Fitting a Minibinder to a Bacterial Phosphopantetheinyl Transferase

How does a small helical protein grip a surface where charged side chains lie among aromatic rings? Burying a ring can pay, but burying a charge without a partner costs. That is the problem posed by this site on a bacterial 4'-phosphopantetheinyl transferase domain-containing protein.

The target: MEARWLAMGEDDLPAGERWLAPAEAASLAALRFTKRRTEYLLRRLVAKYAVAAVTGRPTDPAALAGIEIRNAPSGAPYVCVEGTTLGLEVSITDRAGWAVCVARPAGEGAESPVGCDLELVEPRTPGFVLDFLTAAEREHVASRAAGDERDMAANLIWSAKESALKVLRTGLRRDTRSLEVTLTAPRGDGWGELTVGAAEGTVFPGWWRRDGRFVLTVATEVTAVATEPPVALGDPGVLAAAQPRHSWLDRPLQG

The starting binder, 82 residues long: LREEFLDFMDELQENPEDFDSIFESFISLYSQKEIEQIIQYLFEYAKSHPRDKIVEDVFDAFVEKFPELFAEKNISDFYFGY

A model of the two together, with the target as the first chain:
Amino acid sequence: MEARWLAMGEDDLPAGERWLAPAEAASLAALRFTKRRTEYLLRRLVAKYAVAAVTGRPTDPAALAGIEIRNAPSGAPYVCVEGTTLGLEVSITDRAGWAVCVARPAGEGAESPVGCDLELVEPRTPGFVLDFLTAAEREHVASRAAGDERDMAANLIWSAKESALKVLRTGLRRDTRSLEVTLTAPRGDGWGELTVGAAEGTVFPGWWRRDGRFVLTVATEVTAVATEPPVALGDPGVLAAAQPRHSWLDRPLQG
Amino acid sequence: LREEFLDFMDELQENPEDFDSIFESFISLYSQKEIEQIIQYLFEYAKSHPRDKIVEDVFDAFVEKFPELFAEKNISDFYFGY
């Protein structure tokens, strides 16, 4: 069964905290820095809305408060509704004032982790490309026209590695050159395919897309691969129109 | 001072749930001149730890606490150039 995905930005944050579960409000109260508070809120918001959409639940503040997003010791998010842990697999990512939640029902596979990553298409130094990409990946990046296409290739490859590492749930400061990314061109629906191969032979298939200045990657285990890309739970155009920001500094990022 | 900064980063990496208290306790120990030097150590550290969430959080916390010590170019270079 294909995954579902939702994107939301900081402008979507409701006033107040009535939509947070009590433990979430307590966690927020312990955060002192504006950016960390904003990212926490945004990640909770997008995840609660994604869960509500997938489970057919309402989105008034009291209902959202009843959808609690917790973190396992590994850092991986999981969903509790009224004290009951749901089998829904989620992955949450944020970048530059925007967040995405990818949700996948676990009912057909046993445990079926999903990873996702949102990155800004931005220039990377030659040192970044040299130090963190494989030789084949560096050749691919170099083969792209300088500028936006090359920047996209580098950030997309990085993003795919991040998504695969979330599926592994290692928590390690990883040697990203032990992972090799292969990408296909986007289909007519805007999705391309990706495969992340680990040195030990493990493979993480998935999907990618670009919307405006952002790239989104989604990865799964090979046993959980869907034949169709993730299905949008909202308007996928919100990212295409998105303005990246440092909201805690009241400034947009230079582009 | 470099050793103290590296110990601070290690503590954050080992105890990410205590980030805010560890950060505030650390910066309370130092003068603004020392903070300026710590920020230089942070830039050096970041080059060997790309896309490390703790490193990004530390950078953002320094920008929020000491905005006068960052030119706009330095903020962009951190997010786009390391």
């Amino acid at each position: 069964m294909e995954a579902r995905w939702l994107a939301m930005g900081e402008d979507d944050l409701p006033a107040g905290e009535r939509w947070l579960a009590p433990a979430e409000a307590a966690s927020l109260a312990a955060l002192r820095f504006t950016k960390r508070r904003t990212e926490y809120l945004l990640r909770r918001l997008v995840a609660k809305y994604a869960v509500a959409a997938v489970t057919g639940r309402p989105t008034d503040p009291a209902a959202l408060a009843g959808i609690e997003i917790r973190n396992a010791p590994s850092g991986a998010p999981y969903v509790c509704v009224e004290g009951t842990t749901l089998g829904l697999e989620v992955s949450i990512t944020d970048r530059a004032g925007w967040a995405v939640c990818v949700a996948r029902p676990a009912g057909e596979g046993a445990e079926s982790p999903v990873g996702c990553d949102l990155e800004l298409v931005e220039p990377r130094t030659p040192g970044f490309v040299l130090d963190f990409l494989t030789a084949a990946e560096r050749e691919h990046v170099a083969s792209r026209a300088a500028g936006d296409e090359r920047d996209m290739a580098a950030n997309l490859i990085w993003s795919a590695k991040e998504s695969a590492l979330k599926v592994l749930r290692t928590g390690l400061r990883r040697d990203t050159r032990s992972l090799e990314v292969t990408l296909t061109a986007p289909r007519g629906d805007g999705w391309g395919e990706l495969t992340v191969g680990a040195a030990e032979g493990t493979v993480f298939p998935g999907w990618w897309r670009r919307d405006g200045r952002f790239v989104l990657t989604v990865a799964t285990e090979v046993t959980a691969v869907a034949t169709e890309p993730p299905v949008a739970l909202g308007d996928p155009g919100v990212l295409a129109a998105a303005q990246p920001r440092h909201s805690w500094l009241d400034r947009p990022l230079q582009g | 001072l470099r050793e103290e900064f590296l110990d601070f980063m290690d503590e954050l990496q080992e105890n990410p749930e205590d980030f805010d208290s560890i950060f505030e306790s650390f910066i309370s120990l130092y003068s603004q001149k020392e903070i300026e030097q710590i920020i230089q150590y942070l830039f050096e550290y970041a080059k060997s730890h790309p896309r490390d969430k703790i490193v990004e959080d530390v950078f953002d916390a320094f920008v929020e606490k000491f905005p006068e010590l960052f030119a706009e170019k330095n903020i962009s270079d951190f997010y786009f150039g390391y």

Every structure and effect on binding here is a computed estimate, plausible but never measured. Each step mutates the baseline, the best binder so far, and mutations made together share a single verdict.

Problem. Binder A61 rests against target F33, while E72 and S76 have no lasting contacts. Is the binder predicted to be worse after A61S, E72P and S76F?

Solution. Yes, and it cannot be placed reliably. Serine may suit the ring less well, or proline may strain the binder's loop.

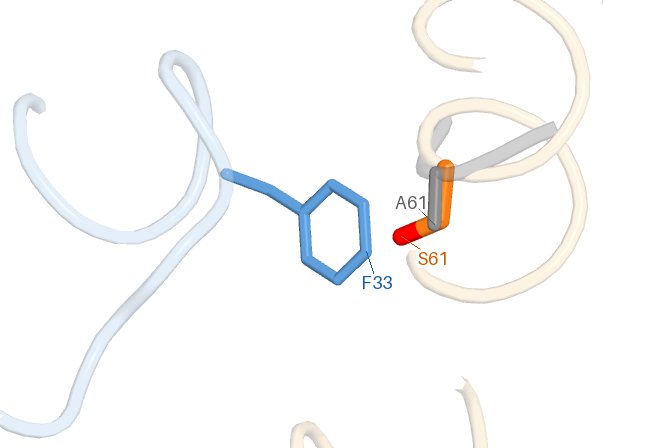
A61S beside target F33, with the old side chain gray, the new one orange and the target blue. In every panel, a dashed line is a polar contact in that particular model; the text goes by what most predictions agree on, which may be fewer bonds.

Problem. Binder E64 touches target F33 and hydrogen-bonds to T34, backbone included; Y82 grazes target R124 and F128. Do E64K and Y82A increase predicted binding, decrease it or leave it unchanged?

Solution. They decrease it, leaving the pose uncertain. Lysine's charged tip cannot accept hydrogen bonds as glutamate does, a likely cost.

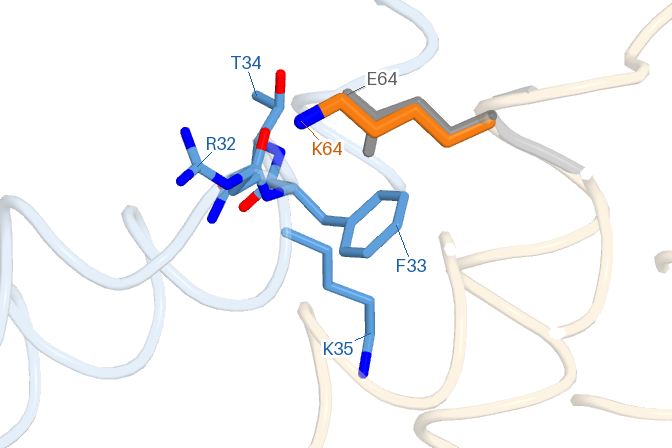
E64K laid onto the earlier pose, near target R32, F33, T34 and K35.

Problem. Binder E56 forms a salt bridge with target R95, and Y79 lies against target H246 and W248. What do E56Y and Y79E do to the modelled strength of the complex?

Solution. They weaken it, and no trustworthy arrangement emerges. Trading a charge pair for a ring, and a packed ring for a charge, plausibly mismatches both sites.

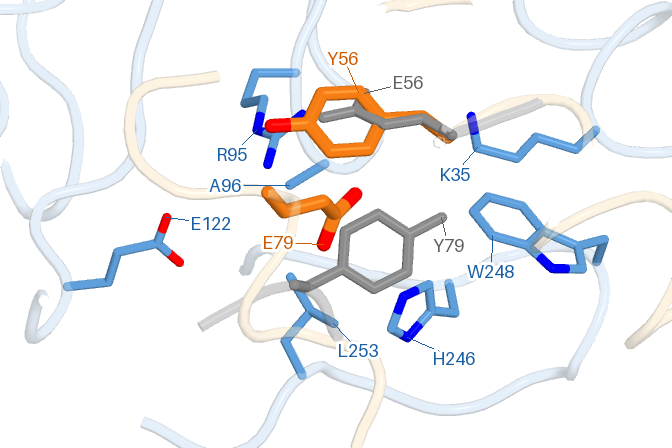
Y79E and E56Y laid onto the earlier pose, near target R95, H246 and W248.

Problem. Binder D57 pairs with target R36, near the like-charged E39; D60 pairs with target K35 and touches W248. Is the D57E, D60N variant predicted to bind more strongly?

Solution. No, more weakly, and its placement is doubtful. Glutamate keeps the charge, but its extra length may fit poorly between target R36 and E39.

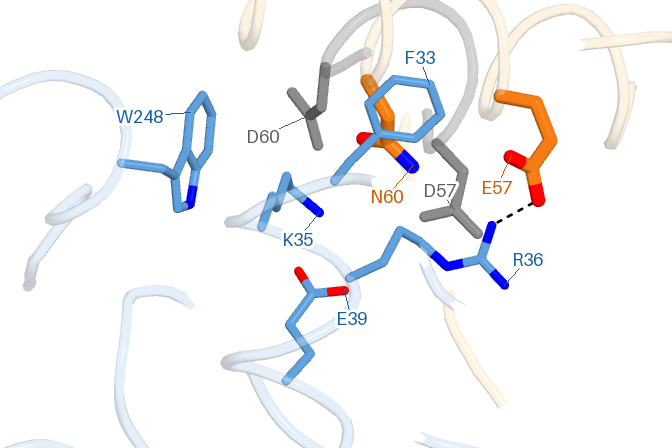
D60N and D57E near target K35, R36, E39 and W248.

Problem. Binder E72 makes no regular contact, and F80 leans on target E122. Should we expect worse binding after E72G and F80Q?

Solution. No, predicted binding improves, and both mutations enter the baseline. Neither new residue holds the target, but binder I75 now reaches target W248, and K53 escapes the like charge of target K35. The benefit may be indirect.

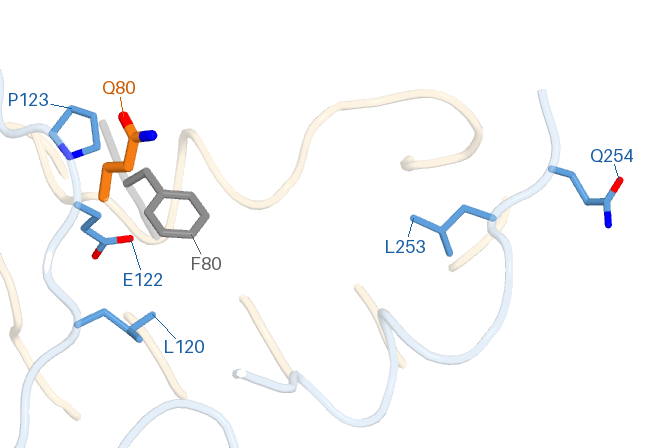
F80Q near target L120, E122 and P123.

Problem. Binder P50 sits against target F128 and F132. R51 forms salt bridges with target E119 and E122 and touches R95, R124 and W158, despite sharing the arginines' charge. How would you classify the predicted effect of P50I and R51Q?

Solution. As a large decrease, with no dependable pose. Glutamine cannot keep those salt bridges, though the branched isoleucine may also fit badly.

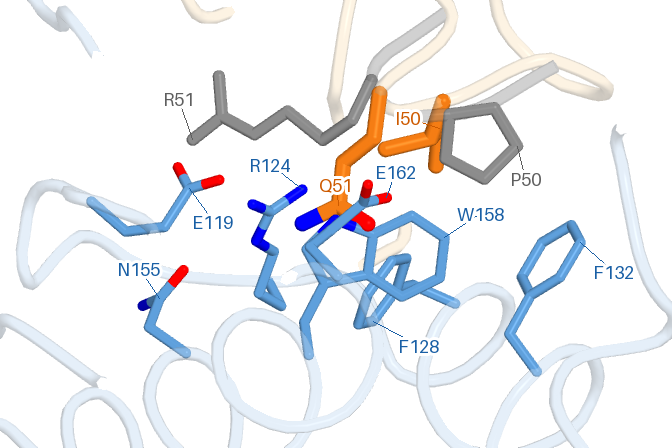
R51Q and P50I laid onto the earlier pose, near target E119, R124, F128, F132 and W158.

Problem. Binder E24 now only brushes target R32 and F33, and F43 is off the interface. What do E24L and F43L do to the computed strength of the complex?

Solution. They strengthen it, and both are kept. L24 settles against target R32 and F33, probably because leucine suits the ring and arginine's hydrocarbon stem. L43 stays out of contact.

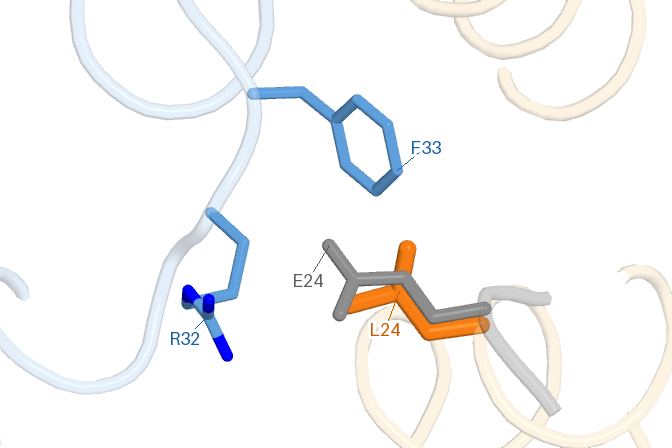
E24L beside target R32 and F33.

Problem. Binder P50 touches target F128, F132 and W158; D60 still meets target K35 and W248; K65 currently holds nothing. Is stronger binding predicted with P50L, D60A and K65M?

Solution. Yes, much stronger, and all three join the baseline. L50 keeps the same aromatic partners, A60 touches both neighbors without the salt bridge, and M65 reaches target F33. Binder Y82 gains target G127 and F128, and K53 pairs with target D94, while R51 loses several contacts. Better nonpolar packing likely outweighs the losses.

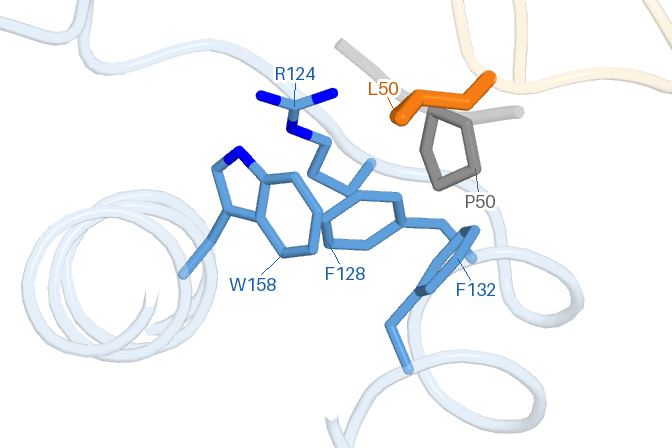
P50L among target R124, F128, F132 and W158.

Problem. Binder E4, L42 and D52 have no persistent target partners. Is the binder expected to be worse after E4Q, L42F and D52N?

Solution. No, it is predicted to bind better, and this becomes the baseline. The new residues also make no lasting contact. Binder D20 shifts its packing from target F33 to R36, and K53 leaves target D94 and nears R36, but the contacts do not explain the gain.

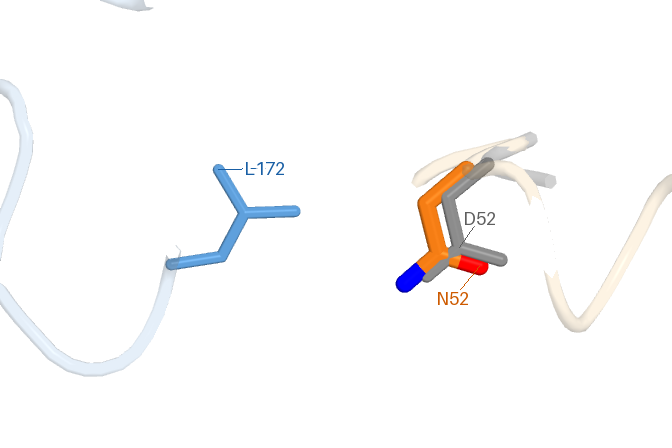
D52N near target L172.

Problem. Binder F23 touches target F33, D57 now bridges target K35 and R36, and I75 touches target L249. Is predicted binding increased, decreased or unchanged by F23I, D57Q and I75E?

Solution. It is sharply decreased, and the binder shifts. I23 still meets target F33, Q57 hydrogen-bonds to target R36 and E39, and E75 lies against target W248 and L249. Neutral hydrogen bonds may poorly replace the salt bridges, and a carboxylate probably suits that oily patch badly.

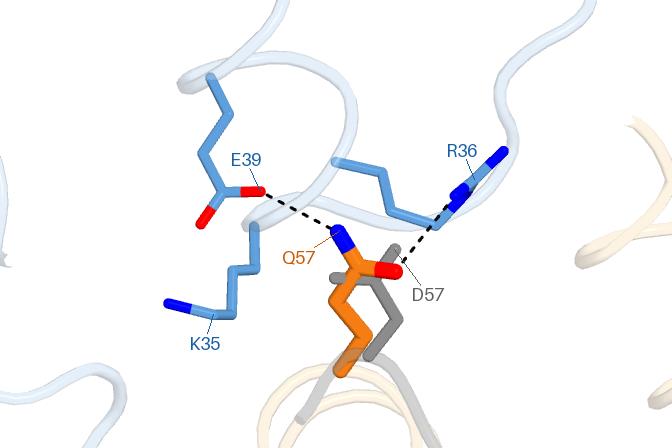
D57Q near target K35, R36 and E39.

Problem. Binder N52 has no partner, and Q80 skims target P123. Y82 lies along target G127, D131 and F132, hydrogen-bonding to D131. What do N52D, Q80F and Y82F do to the modelled complex?

Solution. They weaken it. F80 finds target P244, R245, H246 and L249, but D52 and F82 hold nothing, and binder L50 loses its aromatic partners. The tyrosine hydroxyl may help secure this region.

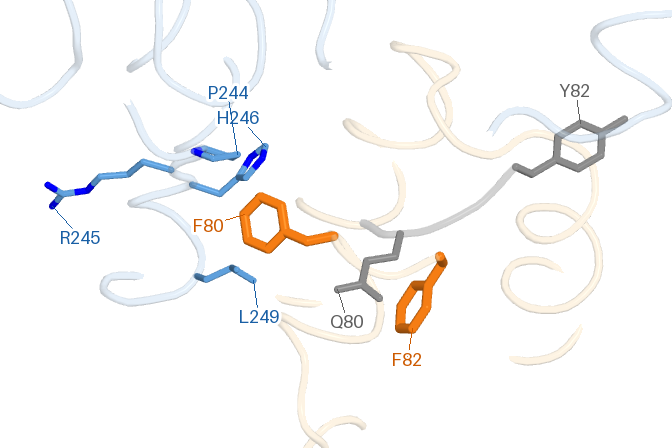
Y82F and Q80F near target P244, R245, H246 and L249, with the old binder laid onto the new pose.

Problem. Binder E64 still holds target F33 and T34, and Y82 bonds to target D131. Is the E64D, Y82M variant predicted to bind more strongly?

Solution. No, more weakly. D64 keeps the hydrogen bonds to target T34 but loses the packing, presumably because it is shorter. M82 retains none of tyrosine's contacts.

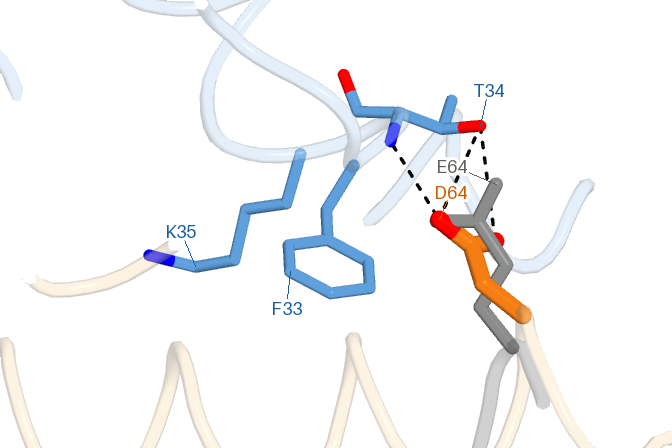
E64D beside target F33, T34 and K35.

Problem. Binder E64 and M65 both touch target F33, with E64 also bonded to T34. Is predicted binding worse after E64K and M65R?

Solution. Yes, far worse, with no credible placement. Besides disrupting hydrogen bonds, the mutations bring positive charges toward target R32 and K35, which probably repel them.

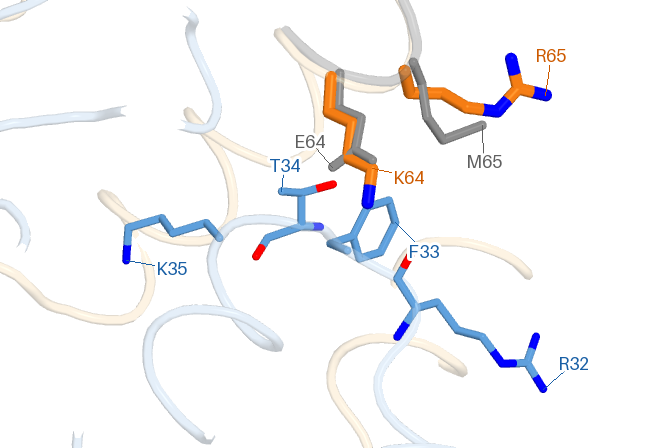
E64K and M65R laid onto the earlier pose, near target R32, F33, T34 and K35.

Problem. Binder L50 nestles against target F128, F132 and W158, and Y79 touches target H246. How would you classify the computed effect of L50P and Y79L on binding?

Solution. As a decrease. L79 touches target H246, W248 and L249, but P50 only grazes target F128, and binder Y82 loses its hydrogen bond. Loosening around the aromatic cluster seems to outweigh the new packing.

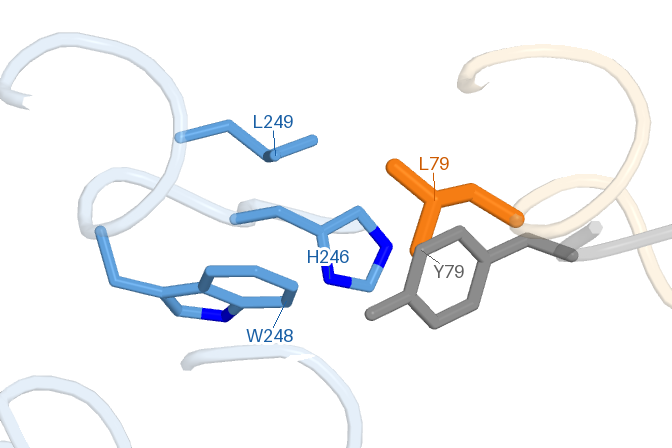
Y79L near target H246, W248 and L249, with the old binder laid onto the new pose.

Problem. Binder F19 lies against target F33 and R36, E56 pairs with target R95, and Q80 skims target P123. What do F19H, E56Q and Q80L do to the predicted strength of the complex?

Solution. They weaken it greatly, and the binder moves. H19 keeps only target R36, Q56 merely brushes target K35, L80 holds nothing, and L50 leaves its cluster. The lost ring contact and salt bridge may both have steadied the pose.

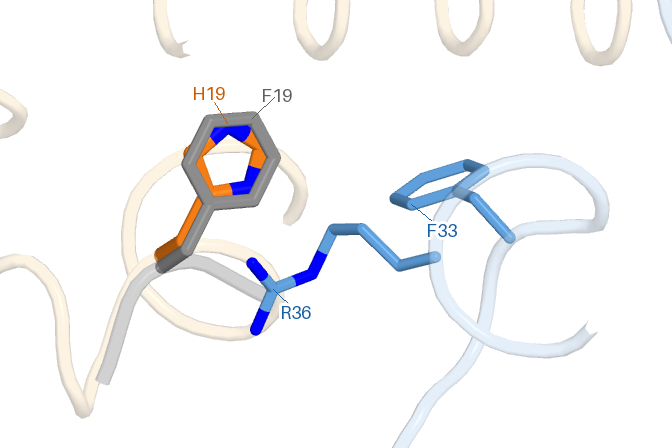
F19H beside target F33 and R36.

Problem. Binder D57 bridges target K35 and R36, S76 has no partner, and Q80 hardly reaches target P123. Is stronger binding predicted with D57R, S76Q and Q80F?

Solution. No, far weaker, and the pose is unresolved. Arginine probably turns attraction to those positive residues into repulsion.

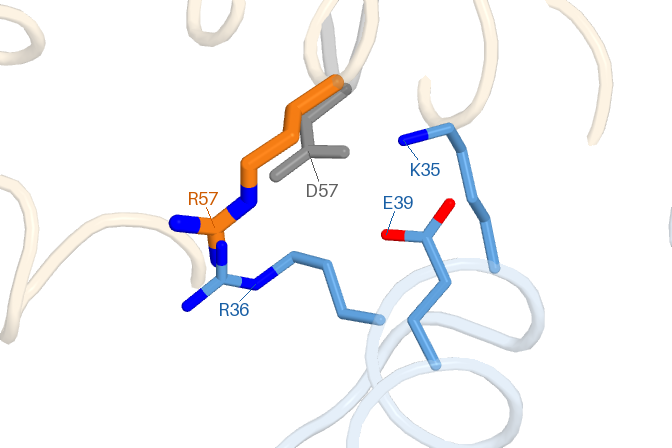
D57R laid onto the earlier pose, near target K35, R36 and E39.

Problem. Binder D20 touches target L31, bonds to the R32 backbone and pairs with R36. I75 meets target L249, and Q80 skims P123. Is the binder predicted to be worse after D20S, I75E and Q80V?

Solution. Yes. S20 keeps the backbone hydrogen bond but loses the salt bridge, E75 leaves target L249 to hydrogen-bond with H246, and V80 holds nothing. The new polar contact apparently cannot repay the losses.

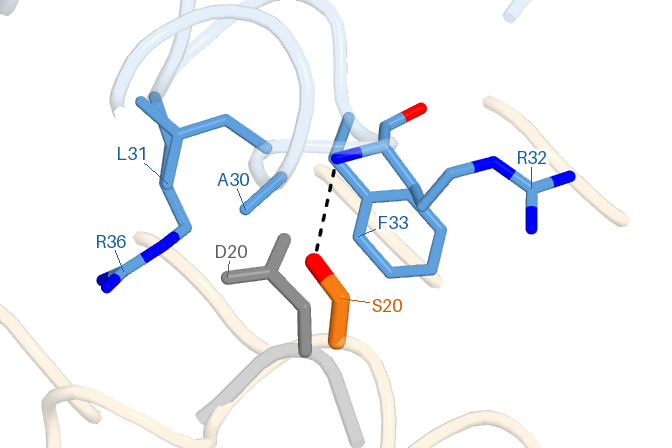
D20S near target L31, R32, F33 and R36.

The best design overall carries E4Q, E24L, L42F, F43L, P50L, D52N, D60A, K65M, E72G and F80Q. It is predicted to bind far better than the starting binder, with a confidently modelled interface.

Its sequence: LREQFLDFMDELQENPEDFDSIFLSFISLYSQKEIEQIIQYFLEYAKSHLRNKIVEDVFAAFVEMFPELFAGKNISDFYQGY

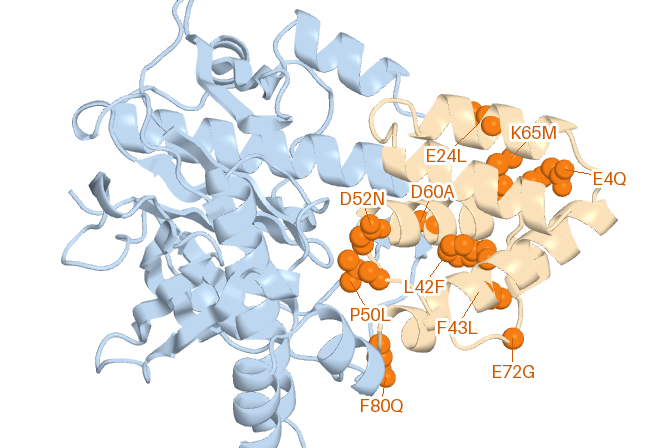
The final complex, target pale blue and binder pale orange, with side chains that differ from the start as orange spheres.

What, then, does this target want? Although no mutation is tested alone, the predictions favor nonpolar cover for its rings: binder F19, F23, L24, A61 and M65 around target F33, and L50 against target F128, F132 and W158. Binder F59, A60, V63, I75 and Y79 cover the patch formed by target H246, W248 and L249.

They also favor precisely placed polar groups: binder aspartates at 20 and 57 for target R36, with D57 also serving K35; glutamates at 56 for target R95 and at 64 for T34; and tyrosine at 82 for target D131. They disfavor variants with positive charge at binder positions 57 or 64, acids at 75 or 79, or even close substitutes for D57, E64 and Y82.